Reading a minibinder interface on YjbR, one mutant at a time

The starting design is an 89-residue helical minibinder that lays its first helix across the YjbR protein from Actinomycetes, with a little support from its second helix. The structures and binding outcomes here all come from a model's predictions, and none has been measured in an experiment.

Target sequence, possibly a single domain of the protein: MSSPADVPPEILDRLRPIVGQLPETYEEPAWIGVRWRIRARTVAHVYTPDVQRFPVYAQHVIDDAEPIVMTFRVPVEDLLGLTVAGFPYFRAPWGDNVAAAVLGAHTDWTEIVELLTDSYRELAPKFLAARLAPPGPAAGQPHHVSRRTPGVID

Starting binder: NDDDDGGGDSEEENREVDIALKGLNLALRLFQRRFAKYGSPDIEKLRNAIQMFLDAAEKYKKNKKFLAEKRDTRMAFASFWSKVMRAQQ

At one end of helix 1, binder Ile19 rests on target Val76 and Glu77, and binder Lys22 also lies against Glu77, with binder Asp18 bringing a like charge close by. In the middle, binder Leu26, Ala27, Leu30 and Phe31 cover a mostly nonpolar stretch of target helix that includes Gly81, Leu82, Val84 and Ala85. Further along, binder Arg29 and Arg33 form salt bridges with the target's Glu111 and Glu114 patch, and Arg34 hydrogen bonds to the backbone of target Phe87. From helix 2, Lys45 touches target Gly86 and Met52 touches target Val84.

Every substitution is in the binder. Each mutant is built on and compared with the reference, meaning the best design so far.

Asn25→Glu scores about level with the reference and is not kept. Neither side chain holds a steady contact with the target, so the new charge has no evident partner. Binder Phe31 picks up target Val84, without a noticeable benefit.

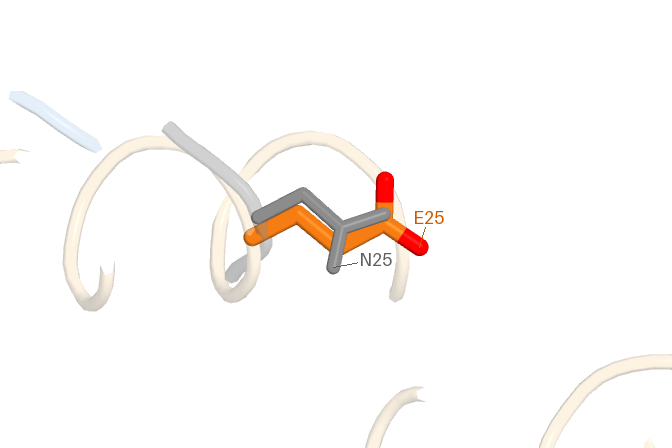
Asn25→Glu, with no target residue near enough to draw; close-ups show the old side chain in gray, the new one in orange and target residues in blue. The close-ups each come from a single predicted structure, whose polar contacts are dashed; the text counts only contacts that most of the models share.

Ala27→Glu is predicted to destabilize the complex severely. The alanine's methyl group sits against target Gly81 and Val84, and with glutamate the model cannot place the binder reliably. A longer, charged side chain probably finds neither room nor a partner on that nonpolar surface.

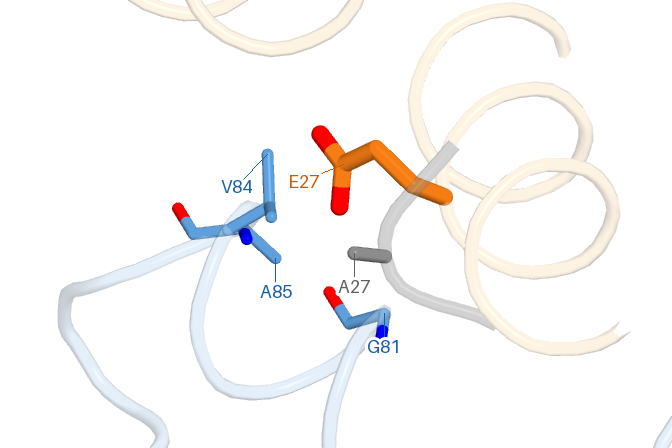
Ala27→Glu beside target Gly81, Val84 and Ala85.

Leu26→Tyr, Arg29→Leu and Leu30→Phe together score far below the reference, and leave the binding mode uncertain. Leu26 normally covers target Asp78, Gly81 and Leu82, Leu30 covers Leu82, Ala85 and Glu111, and Arg29 pairs with Glu114. Two aromatic rings may crowd the center of the interface, but the three effects cannot be separated.

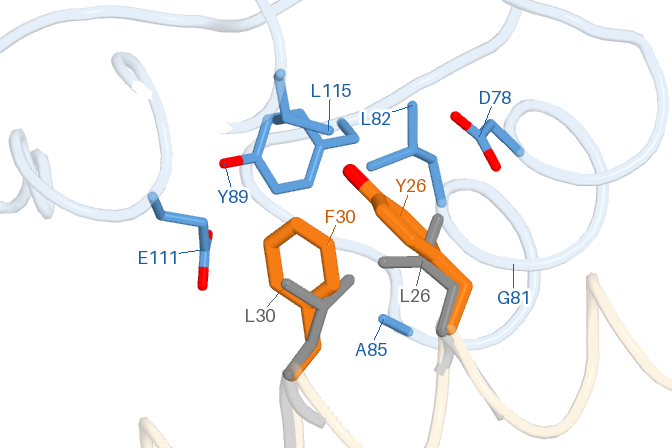
Leu26→Tyr and Leu30→Phe laid onto the reference pose, near target Asp78, Gly81, Leu82 and Ala85.

Lys37→Leu is expected to hurt binding. The lysine only grazes the target loop of His106, Thr107 and Asp108, whereas leucine settles against Asp108, and binder Tyr38 gains a hydrogen bond to the His106 backbone. Extra contact is no guarantee of improvement: a positive charge may suit this acidic neighborhood better than a hydrocarbon does.

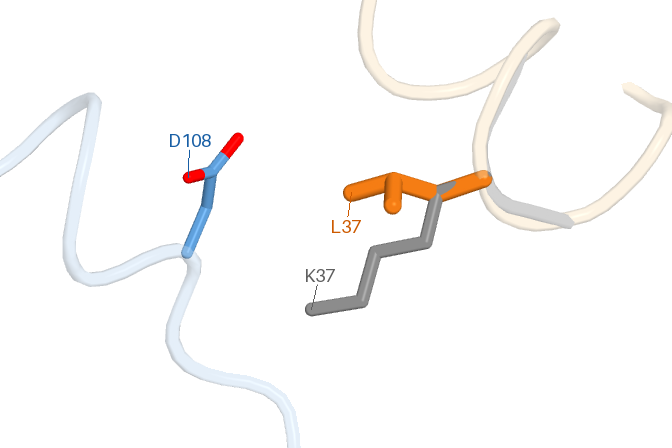
Lys37→Leu by target Asp108, with the old binder laid onto the new pose.

Combining Lys37→Leu with Arg47→Glu and Met75→Glu also scores below the reference. This time Leu37 just brushes target Asp108, while positions 47 and 75, in helices 2 and 3, have no lasting target contact before or after. The shared leucine could account for the loss, and the glutamates do not rescue it.

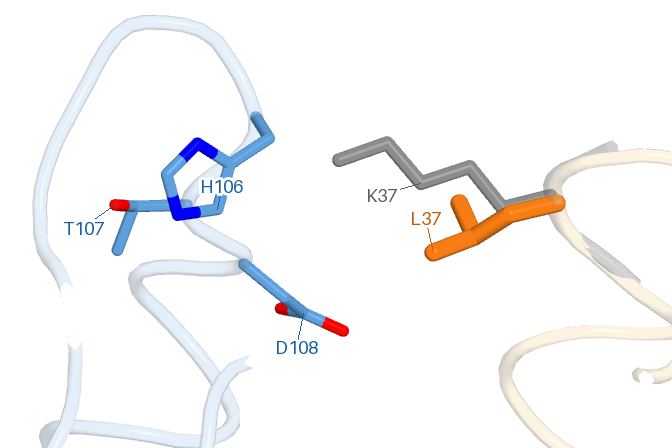
Lys37→Leu near target His106, Thr107 and Asp108.

With Gly23→Arg, the complex is predicted to be much less stable. The glycine lies in light contact with target Glu77, Leu80 and Gly81, and the mutant has no dependable docked position. Although Glu77 offers an opposite charge, the gap is probably too narrow for arginine.

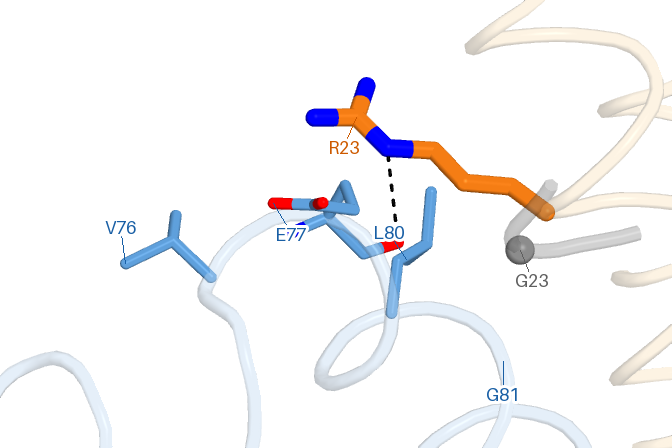
Gly23→Arg among target Val76, Glu77, Leu80 and Gly81.

Arg29→Met is expected to help, and this mutant becomes the reference. The salt bridge to target Glu114 disappears and methionine makes no steady contact in its place, so the contacts do not explain the gain. Exposed salt bridges often contribute little, and Arg33 already serves the same glutamate, which may make this one dispensable.

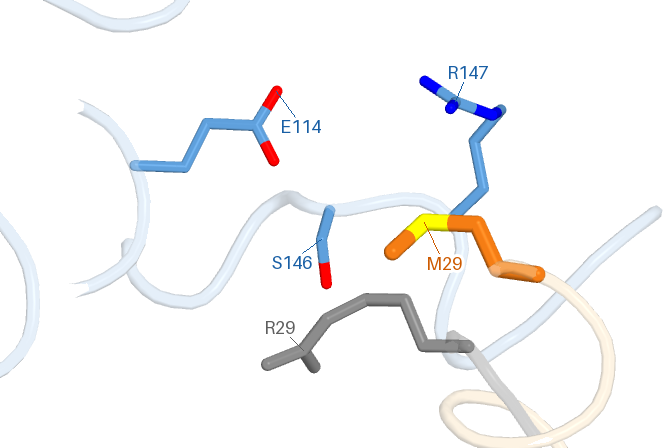
Arg29→Met with target Glu114, Ser146 and Arg147.

Lys70→Tyr scores above the reference and is carried forward along with Met29. Position 70, in helix 3, stays clear of the target with either residue, and binder Leu26 even loses its contact with target Leu82. An effect on the binder's own fold is possible, but the interface offers no explanation.

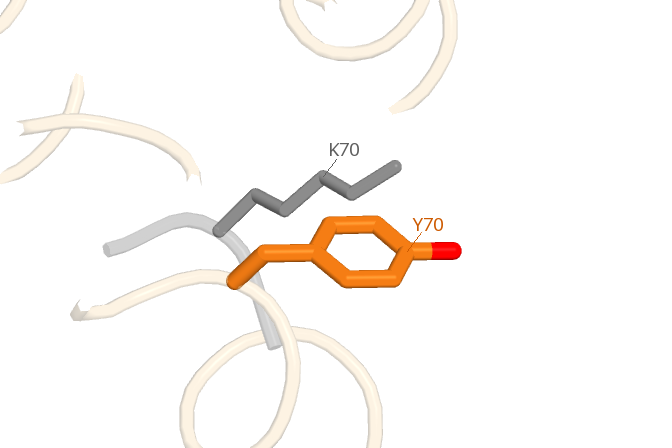
Lys70→Tyr, with no target residue close enough to draw.

Making Ala20→Ile, Ala27→Leu and Arg33→Lys together is expected to hurt badly. In the reference, Ala20 skims target Leu80, Ala27 fits against Gly81 and Val84, and Arg33 lies on Glu111 and Ala138 while bridging to Glu111 and Glu114. The mutant yields no trustworthy pose. Bulk at 27 is a suspect, given the glutamate result, but so are the branched isoleucine and the loss of arginine's broad charged group.

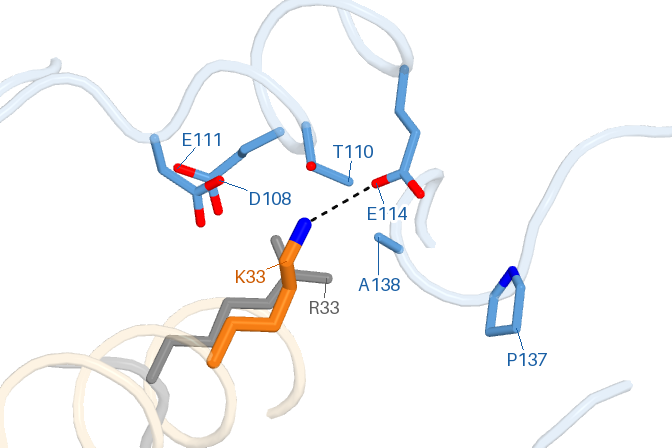
Arg33→Lys near target Asp108, Glu111, Glu114 and Ala138.

Ala27→Val, Arg34→Tyr and Lys37→Arg as a set land far below the reference in score, and the binder's placement is again unresolved. Valine adds branching against target Gly81 and Val84, and tyrosine removes the salt bridge that Arg34 by now makes with target Glu111. Arginine at 37 keeps the charge beside the target's Asp108 loop. Either of the first two looks the likelier cause, though neither is isolated.

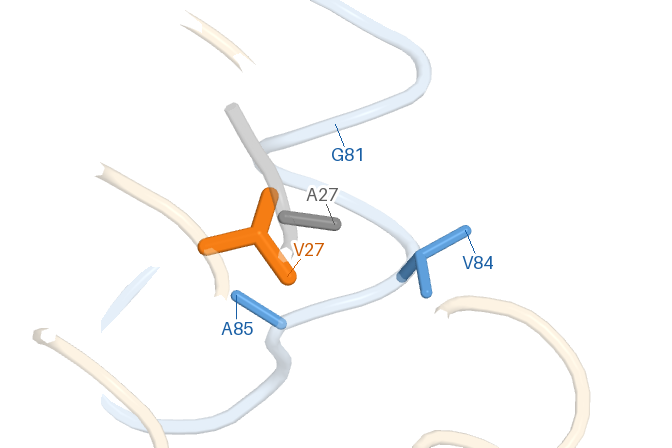
Ala27→Val against target Gly81, Val84 and Ala85.

On its own, Leu30→Phe is predicted to destabilize the complex strongly. The ring touches the same target residues as leucine, namely Leu82, Ala85 and Glu111, so contacts alone do not reveal the problem. Presumably a large, flat ring fits the space less well than leucine's forked tip.

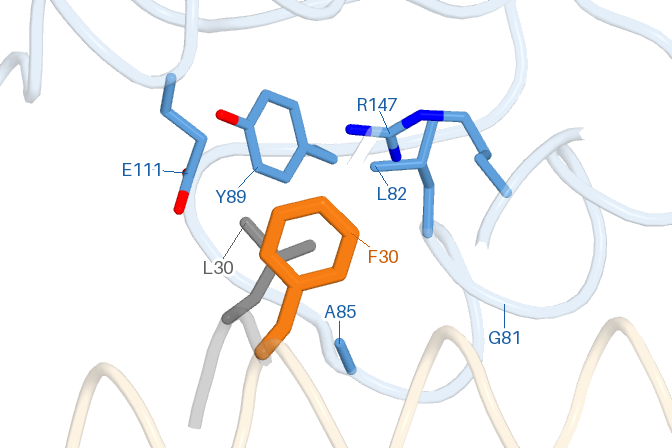
Leu30→Phe with target Leu82, Ala85, Tyr89 and Glu111.

A mutant carrying Arg15→Phe, Lys22→Arg and Leu30→Met scores well below the reference, by a large margin, and has no settled binding mode. Target Glu77 has a salt bridge to Arg15 and lies against Lys22 in the reference, so both of these partners change just as the central leucine is replaced. The blame cannot be assigned from this mutant alone.

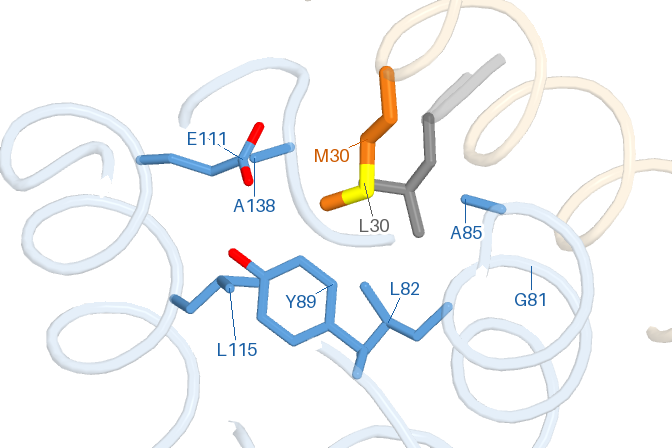
Leu30→Met near target Gly81, Leu82, Ala85, Tyr89 and Glu111.

Leu30→Met by itself is expected to hurt a great deal. Methionine keeps target Leu82 and Ala85 but trades Glu111 for Tyr89, and the binder shifts on the target. This substitution could therefore have been enough to sink the preceding mutant. Being hydrophobic and roughly the same size apparently does not replace leucine's branched shape.

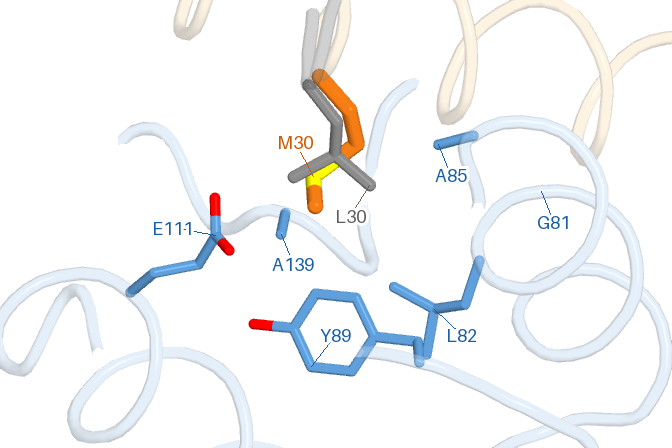
Leu30→Met with target Leu82, Ala85, Tyr89 and Glu111.

Gly23→Ala, Met75→Glu and Lys83→Glu are together predicted to stabilize the complex, and all three enter the reference. Ala23 packs against target Leu80, which glycine scarcely reached. Binder Leu26 regains target Leu82, Leu30 adds Tyr89, and Met52 adds Leu80. A methyl group plausibly fills a gap too small for arginine, and alanine also favors helix more than glycine does. The two glutamates in helix 3 make no steady target contact, but they may contribute, so the credit belongs to the set.

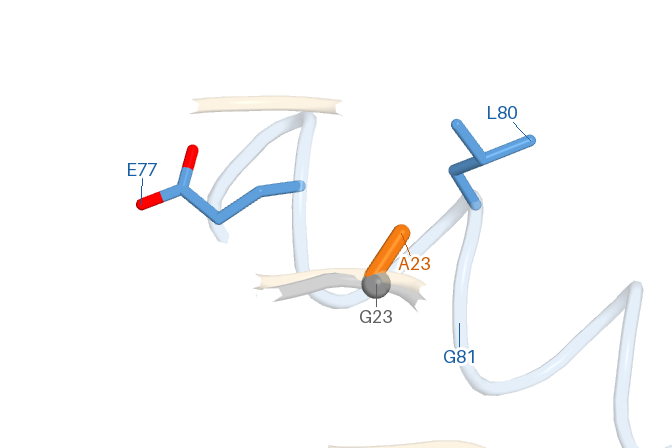
Gly23→Ala beside target Glu77, Leu80 and Gly81.

For Arg34→Gln, Lys37→Ala and Thr73→Ser, the score falls far below the reference. Gln34 gives up the salt bridge to target Glu111 and only brushes Ala85 and Phe87, Ala37 loses the light touch on the Asp108 loop, and position 73 remains off the interface. The binder moves, separating its Ala27 from target Ala85 and its Leu30 from target Tyr89. The two lost positive charges may have helped hold this end of the helix in place.

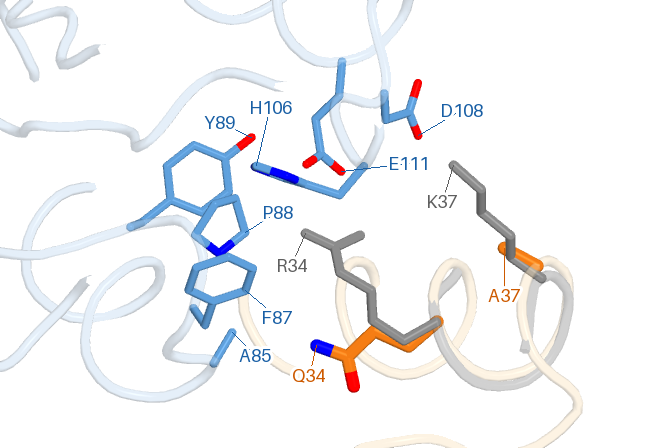
Arg34→Gln and Lys37→Ala near target Ala85, Phe87, His106, Asp108 and Glu111.

Leu30→Met, now in the reference containing Ala23, is again predicted to be heavily destabilizing. Leucine here reaches target Leu82, Ala85, Tyr89 and Glu111, while methionine retains only Ala85 and Glu111. Different contacts are lost than before, which suggests that methionine cannot cover the whole site at once.

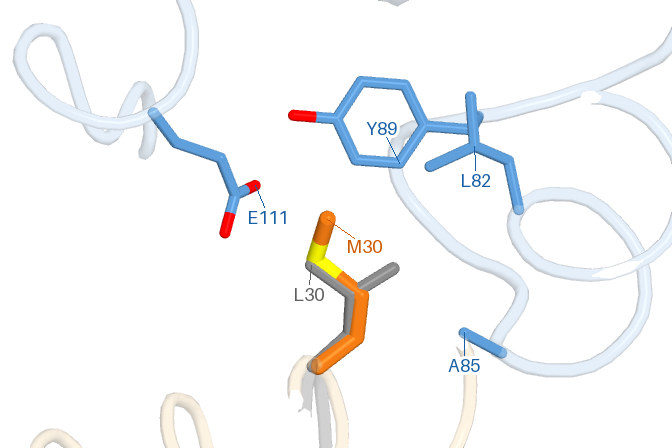
Leu30→Met among target Leu82, Ala85, Tyr89 and Glu111.

Arg34→Phe is expected to hurt binding sharply. The salt bridge to target Glu111 goes, and the ring finds no steady contact. Binder Leu26 also stops packing against target Leu82, as does binder Arg33 against Glu111. Unlike Arg29, this arginine seems to support the surrounding interface.

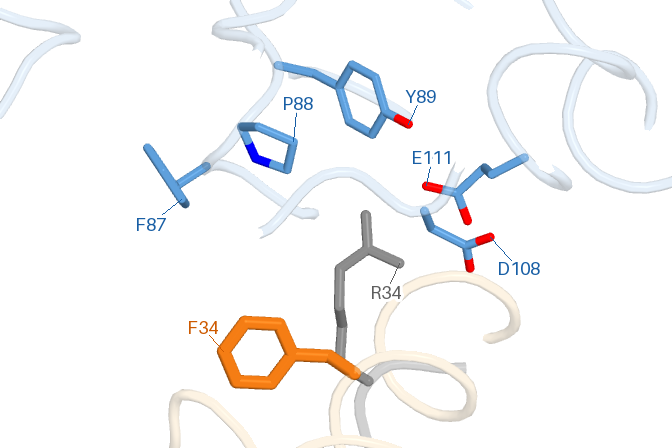
Arg34→Phe near target Phe87, Pro88, Tyr89, Asp108 and Glu111.

Leu30→Phe, Phe31→Asp and Arg34→Lys together score far below the reference, with no convincing docked arrangement. The mutant repeats the ring at 30, puts a charge where Phe31 covers target Ala85, and shortens the partner of target Glu111. Since Leu30→Phe is already very costly alone, this says little about whether lysine could serve at 34.

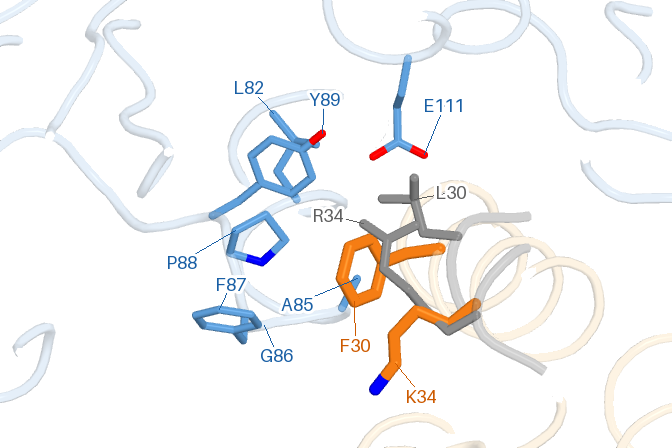
Leu30→Phe and Arg34→Lys laid onto the reference pose, near target Leu82, Ala85, Phe87, Tyr89 and Glu111.

The best design overall carries Gly23→Ala, Arg29→Met, Lys70→Tyr, Met75→Glu and Lys83→Glu. It scores far above the start, and its interface is predicted with confidence. In this model, binder Met29 also rests against target Ala138.

Final binder: NDDDDGGGDSEEENREVDIALKALNLALMLFQRRFAKYGSPDIEKLRNAIQMFLDAAEKYKKNKKFLAEYRDTREAFASFWSEVMRAQQ

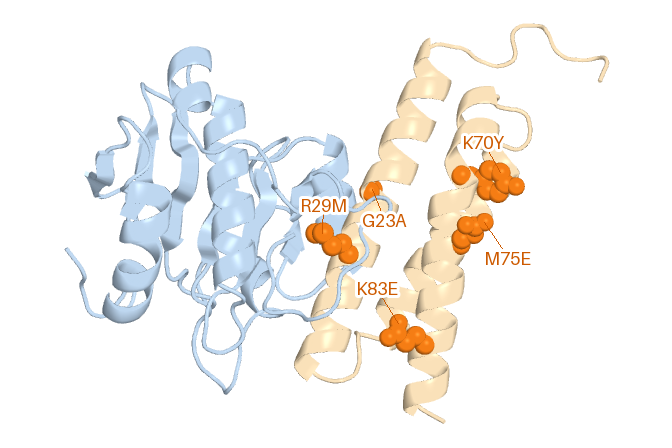
The final complex, with the target in pale blue, the binder in pale orange and side chains that differ from the start as orange spheres.

For this target, the predictions favor a helix that fits closely along the surface from target Val76 to Ala85. Binder positions 23 and 27 do best with small side chains, with alanine at both in the best design, facing target Leu80, Gly81 and Val84. Arginine at 23 is strongly disfavored, as is every mutant that enlarges 27. Position 30 calls for leucine, since both phenylalanine and methionine carry large predicted penalties. Ile19, Leu26, Phe31 and Met52 supply the surrounding nonpolar packing, and Lys22 lies against target Glu77, though none of these is tested alone.

Toward target Asp108, Glu111 and Glu114, the predictions favor keeping positive charge at binder positions 33, 34 and 37. The evidence is strongest for Arg34, more modest for Lys37, and indirect for Arg33, while position 29 does better with methionine than with its original salt bridge. The things to avoid are bulk or buried charge in the tight center, a change of shape at Leu30, and hydrophobic replacements for Arg34 or Lys37.